# Minibinder mutations against a bacterial polymerase beta nucleotidyltransferase domain-containing protein

Target sequence: MTAKAYRLEPSLIDAIMRVLAADPRVVFAYLYGSMQTEGHGRDVDIAVYPVDHVDGNLVALDLKIALYHETGMPADVFDVRPIREVLASGDIFGLLYLKKVLEGGRLLVDKDPEVLAAFLERYGFRYRECAGMIQEVLA

Starting minibinder: MKKKLYKEFRKVKRDYKKQYKQIREKYDEYKEQNDDDDDEEVFAGLERQLKRQYKRFKKLFQELLDILEKQ

Structure prediction before any mutation:
Amino acid sequence: MTAKAYRLEPSLIDAIMRVLAADPRVVFAYLYGSMQTEGHGRDVDIAVYPVDHVDGNLVALDLKIALYHETGMPADVFDVRPIREVLASGDIFGLLYLKKVLEGGRLLVDKDPEVLAAFLERYGFRYRECAGMIQEVLA
Amino acid sequence: MKKKLYKEFRKVKRDYKKQYKQIREKYDEYKEQNDDDDDEEVFAGLERQLKRQYKRFKKLFQELLDILEKQ
């Protein structure tokens, strides 16, 4: 049963949004990956932007456990990743990952539109700074 | 560029090790509260997920190295 595939039913989306909305450490979050692009998959991929002054990995871990409790789905079905510090490092791994999240993803929760706008502006700036290297990698 | 890529790989590797420790610490907290067999499987699943993520990251790193070496 470890290879079970899930569908993006309305009740699942509602449960994910409730868990994300209830956690005061979450500022905004995206659904991405095959669950978003195809409506089904073996994982539910979620990118989370947490408030400052918290450990994003702990927030992600807590969210996976909360999603298990809310949905009954195994916690490891949820691939939750914090994205606040991804742009701070500026490495190509982070930019390729964020490209997948932002270009293929769907905004699930937005508790502070100014924070989201600032993050998207930083992403655009860092992407342009690295565009030559990114094109070499993707070519 | 390869030197910078190796530096970033090591940083990400350290972060994965930290996450593994965090999962274990969270499990210890839950075990102290009660002796629930469901908790054990939940945390084992999270550890397996982290291992899979790290394997995928190592594969990505190698693919990037291969691309850079061809140039």
């Amino acid at each position: 049963m470890t290879a079970k595939a899930y569908r993006l039913e309305p009740s699942l989306i509602d449960a994910i949004m409730r868990v994300l909305a209830a956690d005061p450490r979450v500022v905004f979050a995206y659904l991405y990956g095959s669950m978003q692009t195809e409506g089904h998959g073996r994982d539910v991929d979620i990118a989370v932007y947490p408030v400052d002054h918290v450990d994003g990995n702990l927030v992600a871990l807590d969210l996976k456990i909360a999603l298990y409790h809310e949905t009954g789905m195994p916690a490891d079905v949820f691939d939750v990743r914090p994205i606040r510090e991804v742009l701070a490092s500026g490495d190509i791994f982070g930019l390729l990952y964020l490209k997948k999240v932002l270009e293929g993803g769907r905004l699930l929760v937005d508790k502070d539109p100014e924070v989201l706008a600032a993050f998207l502006e930083r992403y655009g700036f860092r992407y342009r700074e690295c565009a030559g290297m990114i094109q070499e990698v993707l070519a | 560029m390869k030197k910078k890529l190796y530096k970033e790989f090591r940083k990400v590797k350290r972060d994965y090790k930290k996450q593994y420790k965090q999962i274990r610490e969270k499990y210890d907290e839950y075990k102290e509260q009660n002796d629930d067999d469901d908790d054990e499987e939940v945390f084992a699943g999270l550890e397996r997920q982290l291992k899979r993520q790290y394997k995928r990251f190592k594969k990505l790193f190698q693919e990037l190295l291969d691309i850079l070496e061809k140039q």

All structures and binding outcomes here were computed, not measured.

## Around target Asp91, Lys64 and Met133

The first candidate, E8Q, changed a helix 1 glutamate that lay against target Phe93 and the like-charged Asp91. The mutation increased predicted affinity and became the reference. Gln8 kept both neighbours and hydrogen-bonded to the backbone of target Gly90. Relief of charge repulsion probably helped.

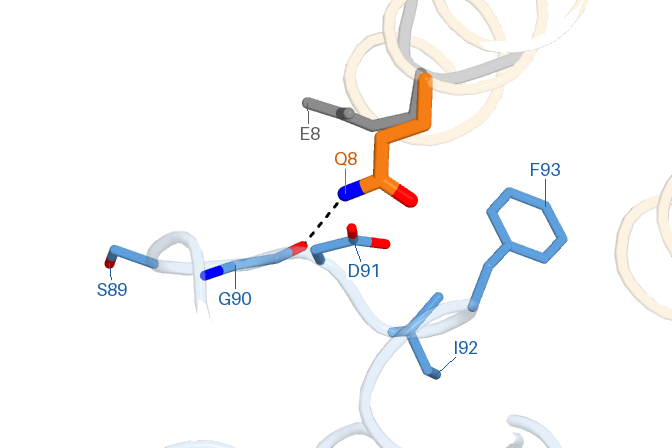
E8Q near target Asp91 and Phe93, with the old side chain gray, the new one orange and target residues blue. Throughout, dashed lines are the polar contacts of just the one model drawn; a bond that most other predictions lack is treated as absent in the text.

Next came L46I, where the helix 2 leucine met target Lys64, Ala75 and Asp76. The predicted call was no real change, so leucine stayed. Ile46 traded Asp76 for target Leu61, apparently an even exchange.

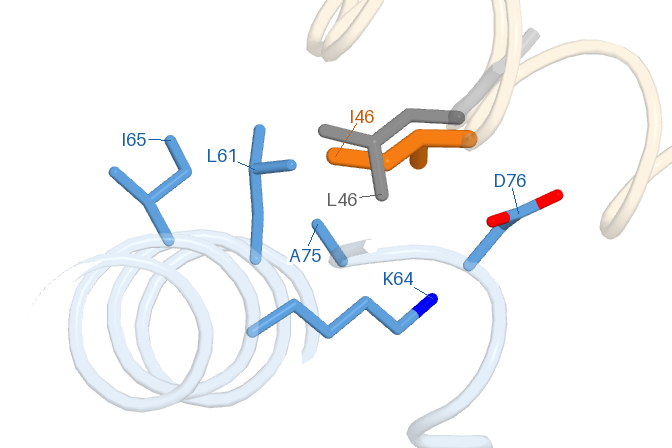
L46I among target Leu61, Lys64, Ala75 and Asp76.

M1Q replaced the terminal methionine resting on target Met133. Modelled affinity stayed about where it was, and the mutation was dropped. Gln1 made no lasting contact, suggesting that this end contributed little.

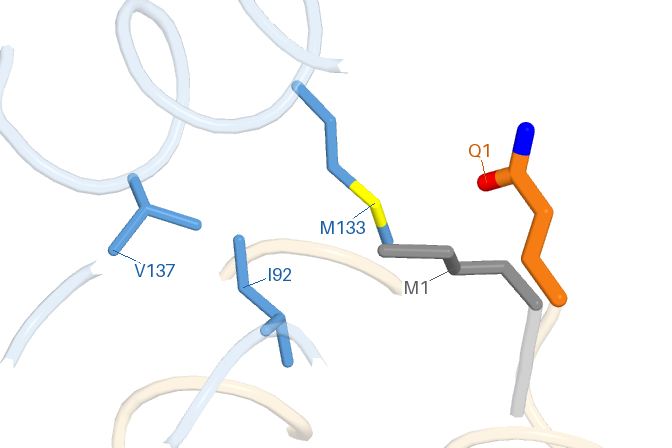
M1Q near target Met133.

F57V shrank a side chain touching target Phe93. Against the reference, its predicted effect was neutral, and it was not kept. Val57 still reached the ring, and binder Phe9 and Val12 gained contact with it, perhaps compensating.

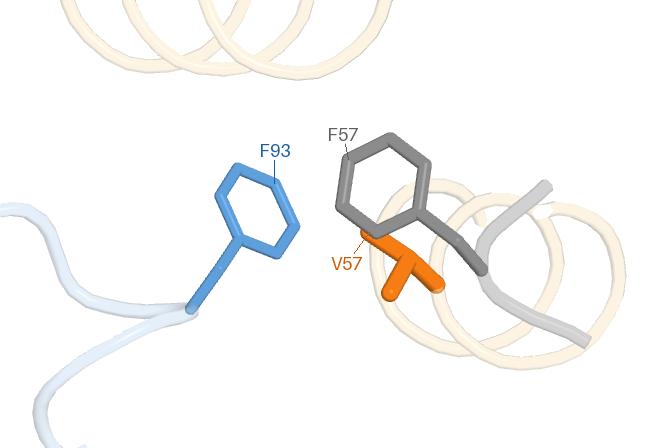
F57V beside target Phe93.

## The target's Ile65 helix and Asp76

K18E/G45N/Q49L altered a salt bridge to target Asp55, a glycine grazing target Asp76, and a glutamine hydrogen-bonded to target Lys64 and the Asp76 and Phe78 backbone. All told, the candidate was predicted to bind no differently and was set aside. Those bonds vanished, but Leu49 lay against target Lys64, Asp76 and Asp79, while binder Asn45 touched Asp76 and Arg48 formed a salt bridge with it. Gains may have offset losses.

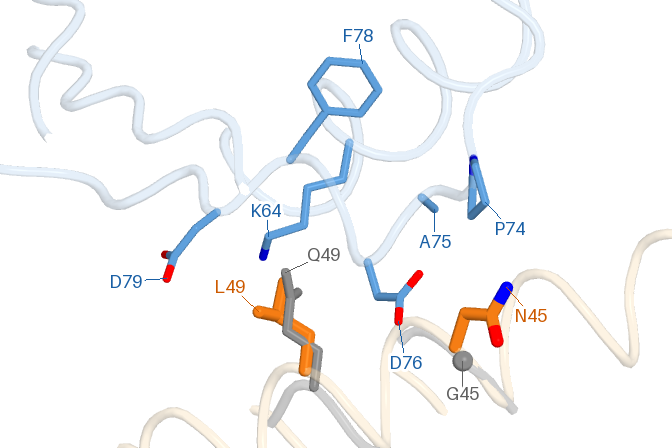
Q49L and G45N near target Lys64, Asp76 and Asp79.

In V12I/V42M/E63K, only Val42 had previously held a partner, target Tyr68. The change increased computed affinity, and this candidate, which retained Gln8, became the reference. Ile12 reached target Phe93, Met42 spanned target Ile65, Tyr68 and Ala75, and Lys63 touched target Val137 and hydrogen-bonded to its backbone. Fuller hydrophobic coverage and the new bond were plausible causes, though no mutation could be credited alone.

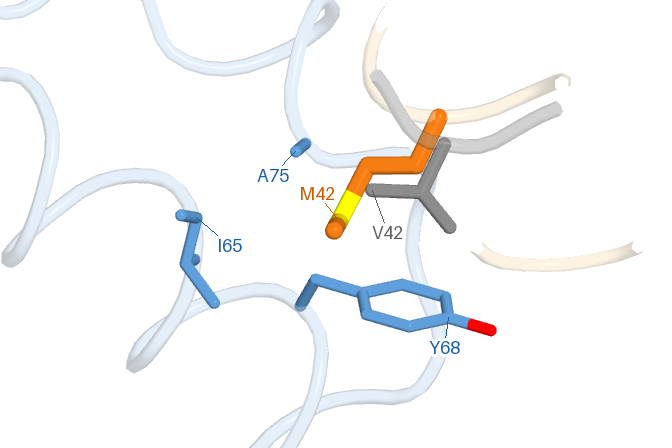
V42M beside target Ile65, Tyr68 and Ala75.

Q22Y/G45R/F61S replaced a glutamine bonded to target Asp55 and touching Leu58, the glycine by target Asp76, and a phenylalanine against target Phe93. The predicted call was sharply reduced binding, so the reference stood. Tyr22 hydrogen-bonded to target Asp62 and Arg45 paired with Asp76, but binder positions 5, 8, 12 and 61 all lost Phe93. Opening that hydrophobic cluster probably outweighed the polar gains.

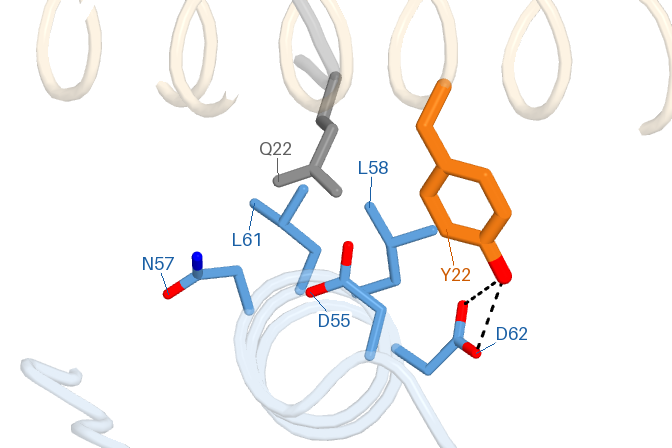
Q22Y near target Asp55, Leu58, Leu61 and Asp62.

K11R/L46I/R56K changed an unengaged lysine, the leucine by target Lys64, Ala75 and Asp76, and an arginine near the like-charged target Arg81. Predicted affinity held roughly level, and none was adopted. Arg11 formed a salt bridge with target Asp91, Ile46 met target Leu61 and Ala75, and Lys56 left the interface. These conservative swaps seemed to matter little overall.

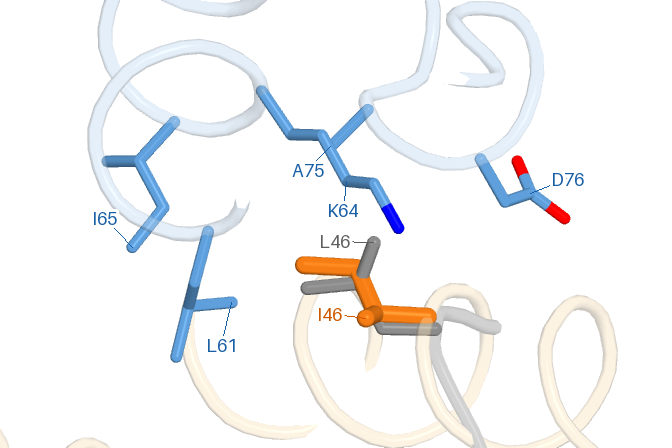
L46I beside target Leu61, Lys64 and Ala75.

## The patch around target Phe93

I12V/F61V/L68Y trimmed side chains touching target Phe93 and replaced a leucine on target Met133. The modelled effect was a reduction in binding, and the reference remained. Val12 and Tyr68 had no stable partners, Val61 only brushed Phe93, and binder Asp15 lost its hydrogen bond to target Asn57. Thinner packing was the likely cost.

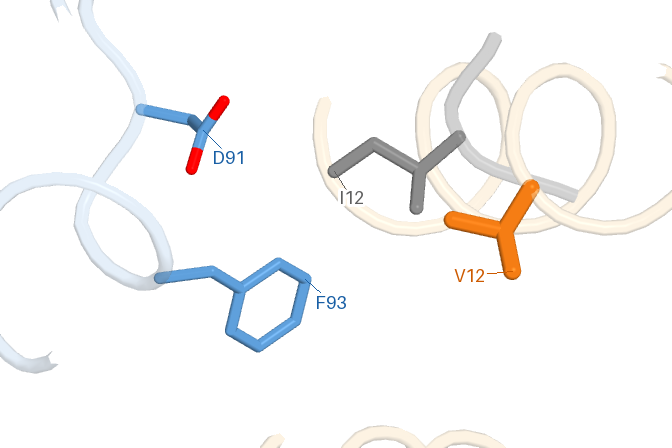
I12V near target Asp91 and Phe93.

L64P replaced a leucine nestled among target Ile92, Phe93, Met133 and Val137. The variant was predicted to bind more weakly and was discarded. Pro64 kept only Phe93, which binder Leu5, Gln8 and Ile12 lost. Proline offers less reach and no backbone NH, so it probably both underfilled the site and disturbed helix 2.

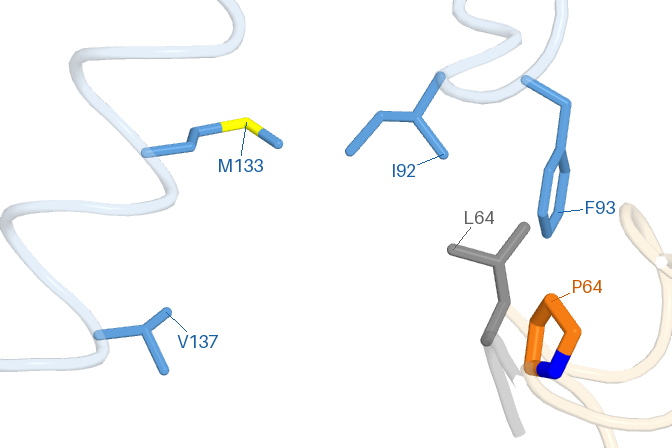
L64P among target Ile92, Phe93, Met133 and Val137.

F9M/L60I/K70R changed a leucine contacting target Phe93 and Leu96, plus Phe9 and Lys70, which skimmed target Phe93 and Glu136 respectively. The change decreased predicted affinity and was not kept. Met9 remained marginal and Arg70 gained a salt bridge to Glu136, but Ile60 lost Leu96. Isoleucine's branching may have fitted poorly, although it was not tested alone.

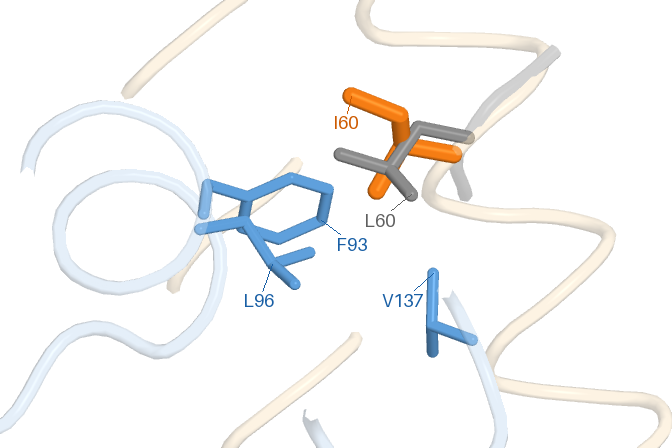
L60I near target Phe93 and Leu96.

F9D/Q19T/L68M altered that same marginal phenylalanine, a glutamine against target Asn57, and the leucine on target Met133. The predicted call was a large loss of binding, leaving the reference unchanged. Asp9 made no contact, and Thr19 and Met68 only grazed their partners. Binder Ile12 lost target Phe93 and Asp15 lost Asn57, though Arg56 paired with target Asp79. A charge beside the hydrophobic cluster may have unsettled helix 1.

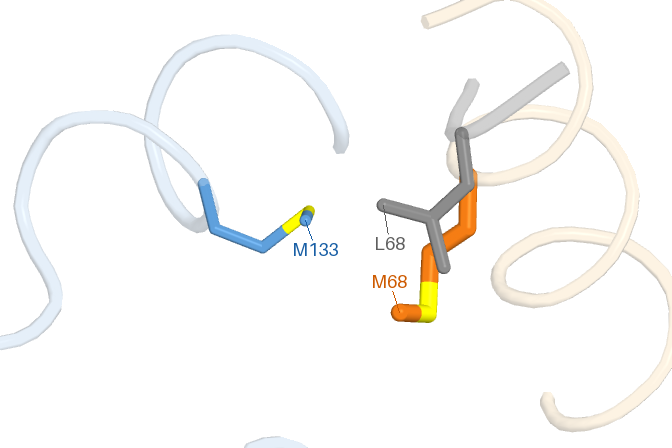
L68M beside target Met133.

F43V/Q53W/L60Y replaced a phenylalanine on target Ile65, a glutamine bonded to target Asp79 and touching Arg81, and the leucine on target Phe93 and Leu96. Modelled affinity fell steeply, and the candidate was dropped. Val43 lost Ile65, Trp53 kept only Arg81, and Tyr60 hardly reached Phe93. Damage at separate sites probably added up.

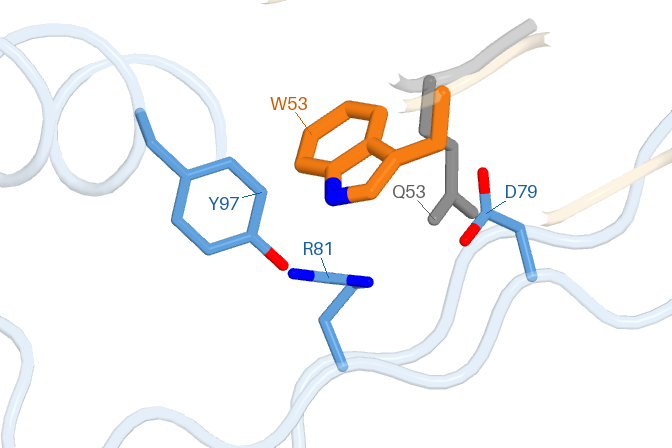
Q53W near target Asp79 and Arg81.

## Across the face, from target Asp55 to Val137

Q8I/F43Y/K63S changed the glutamine beside target Asp91 and Phe93, the phenylalanine on target Ile65, and the lysine bonded to target Val137. The predicted effect was a large reduction in binding, so the reference held. Ile8 and Tyr43 kept their partners, whereas Ser63 lost Val137, and binder Leu46 and Gln53 slipped off target Asp76 and Arg81 respectively. These contacts did not fully explain so large a drop.

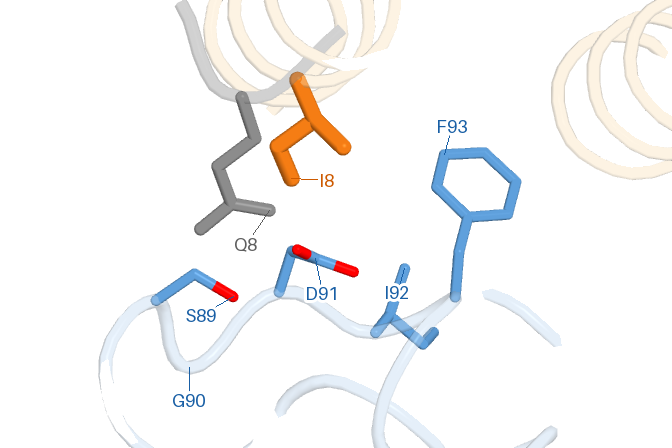
Q8I near target Asp91 and Phe93.

I12V/K18Y/F43N altered the contacts with target Phe93, Asp55 and Ile65, in that order. All told, the candidate was predicted to bind far more weakly and was rejected. No reliable bound arrangement emerged, so new contacts could not be read. Weakening both hydrophobic patches along with a salt bridge was a possible cause.

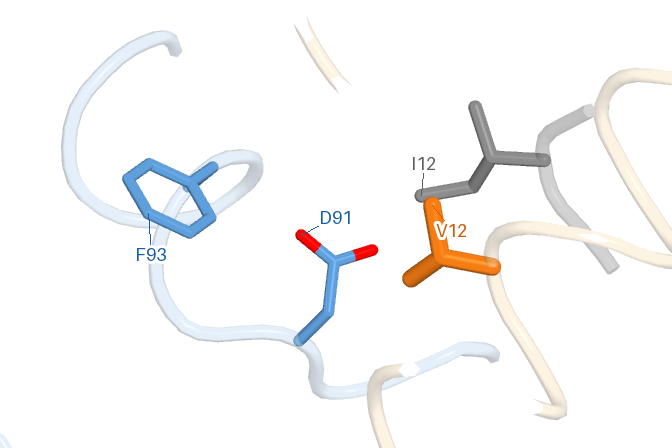
I12V near target Asp91 and Phe93.

L46I was tried alone on the current reference, where leucine still met target Lys64, Ala75 and Asp76. It did not appreciably alter predicted affinity, and leucine stayed. Ile46 touched target Leu61 and Ala75, again suggesting that either isomer fitted.

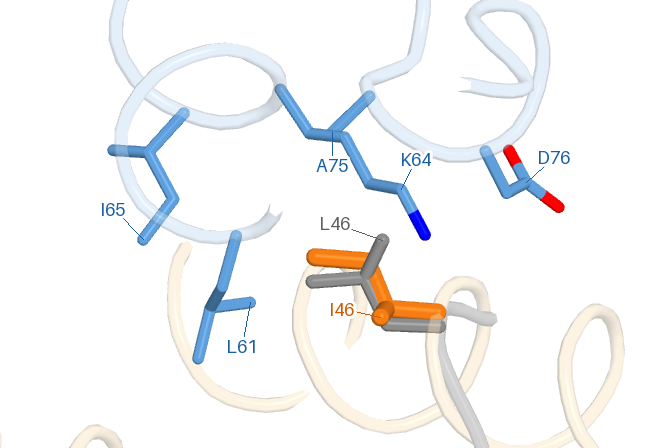
L46I among target Leu61, Lys64, Ala75 and Asp76.

K11R alone replaced the lysine that lacked a regular partner. The predicted call was essentially unchanged binding, and it was not adopted. Arg11 again paired with target Asp91, but such a bridge may barely repay the cost of shedding water.

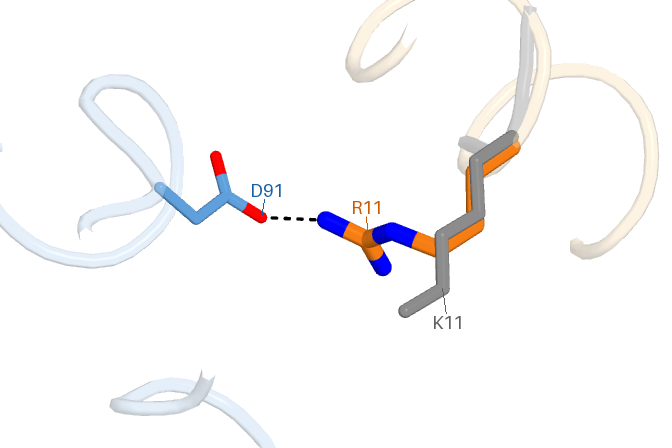
K11R beside target Asp91.

Q19K/I23V/L60R changed residues touching target Asn57, Leu61 and the Phe93/Leu96 patch, respectively. Computed affinity fell sharply, and the reference stood. The complex could not be modelled with confidence. Arginine in a hydrophobic site was a plausible culprit, but the other mutations could have contributed.

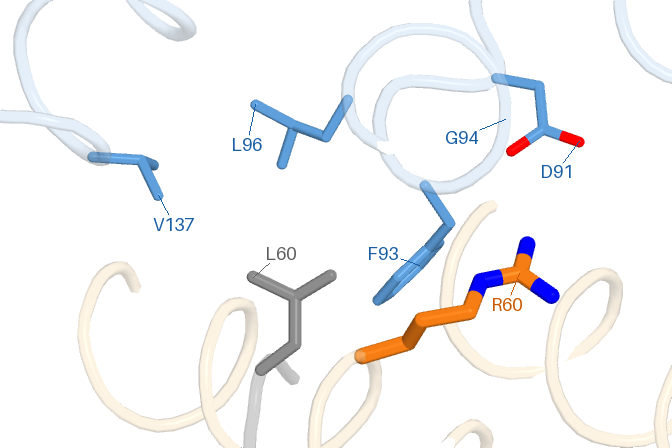
L60R near target Phe93 and Leu96, with the variant laid onto the earlier design's pose.

## The complete interface

The best design carried E8Q/V12I/V42M/E63K and was predicted to bind far better than the start, with a confidently modelled interface.

Final sequence: MKKKLYKQFRKIKRDYKKQYKQIREKYDEYKEQNDDDDDEEMFAGLERQLKRQYKRFKKLFQKLLDILEKQ

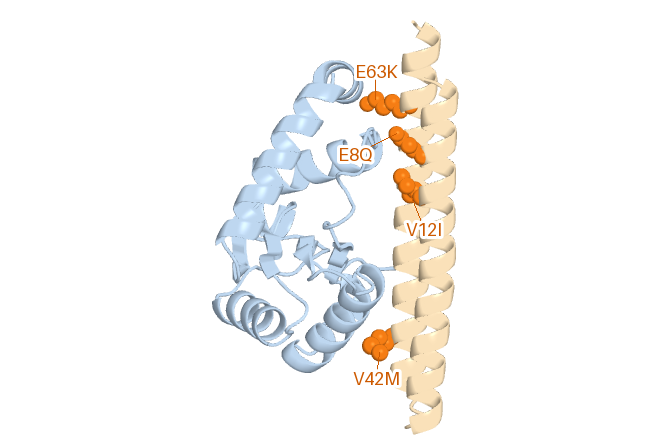
The whole final complex, with the target pale blue, the binder pale orange and side chains differing from the start as orange spheres.

The predictions favored a hydrophobic enclosure for target Phe93, built from binder Leu5, Ile12, Leu60, Phe61 and Leu64, with Leu60 also reaching target Leu96 and Leu64 reaching Met133 and Val137. At the patch around target Ile65 and Tyr68, they favored binder Met42 and Phe43. Every candidate replacing binder Phe43, Leu60, Phe61 or Leu68 fared worse, though always alongside other mutations. Binder position 46 accepted either aliphatic isomer, and position 57 accepted valine.

At the edges, the predictions favored neutral, polar Gln8 beside target Asp91 and, within a combined change, Lys63 reaching the target Val137 backbone. Added salt bridges brought no evident gain. They argued against an acid at binder position 8, proline at 64, and trading the hydrophobic cluster around target Phe93 for polar contacts elsewhere.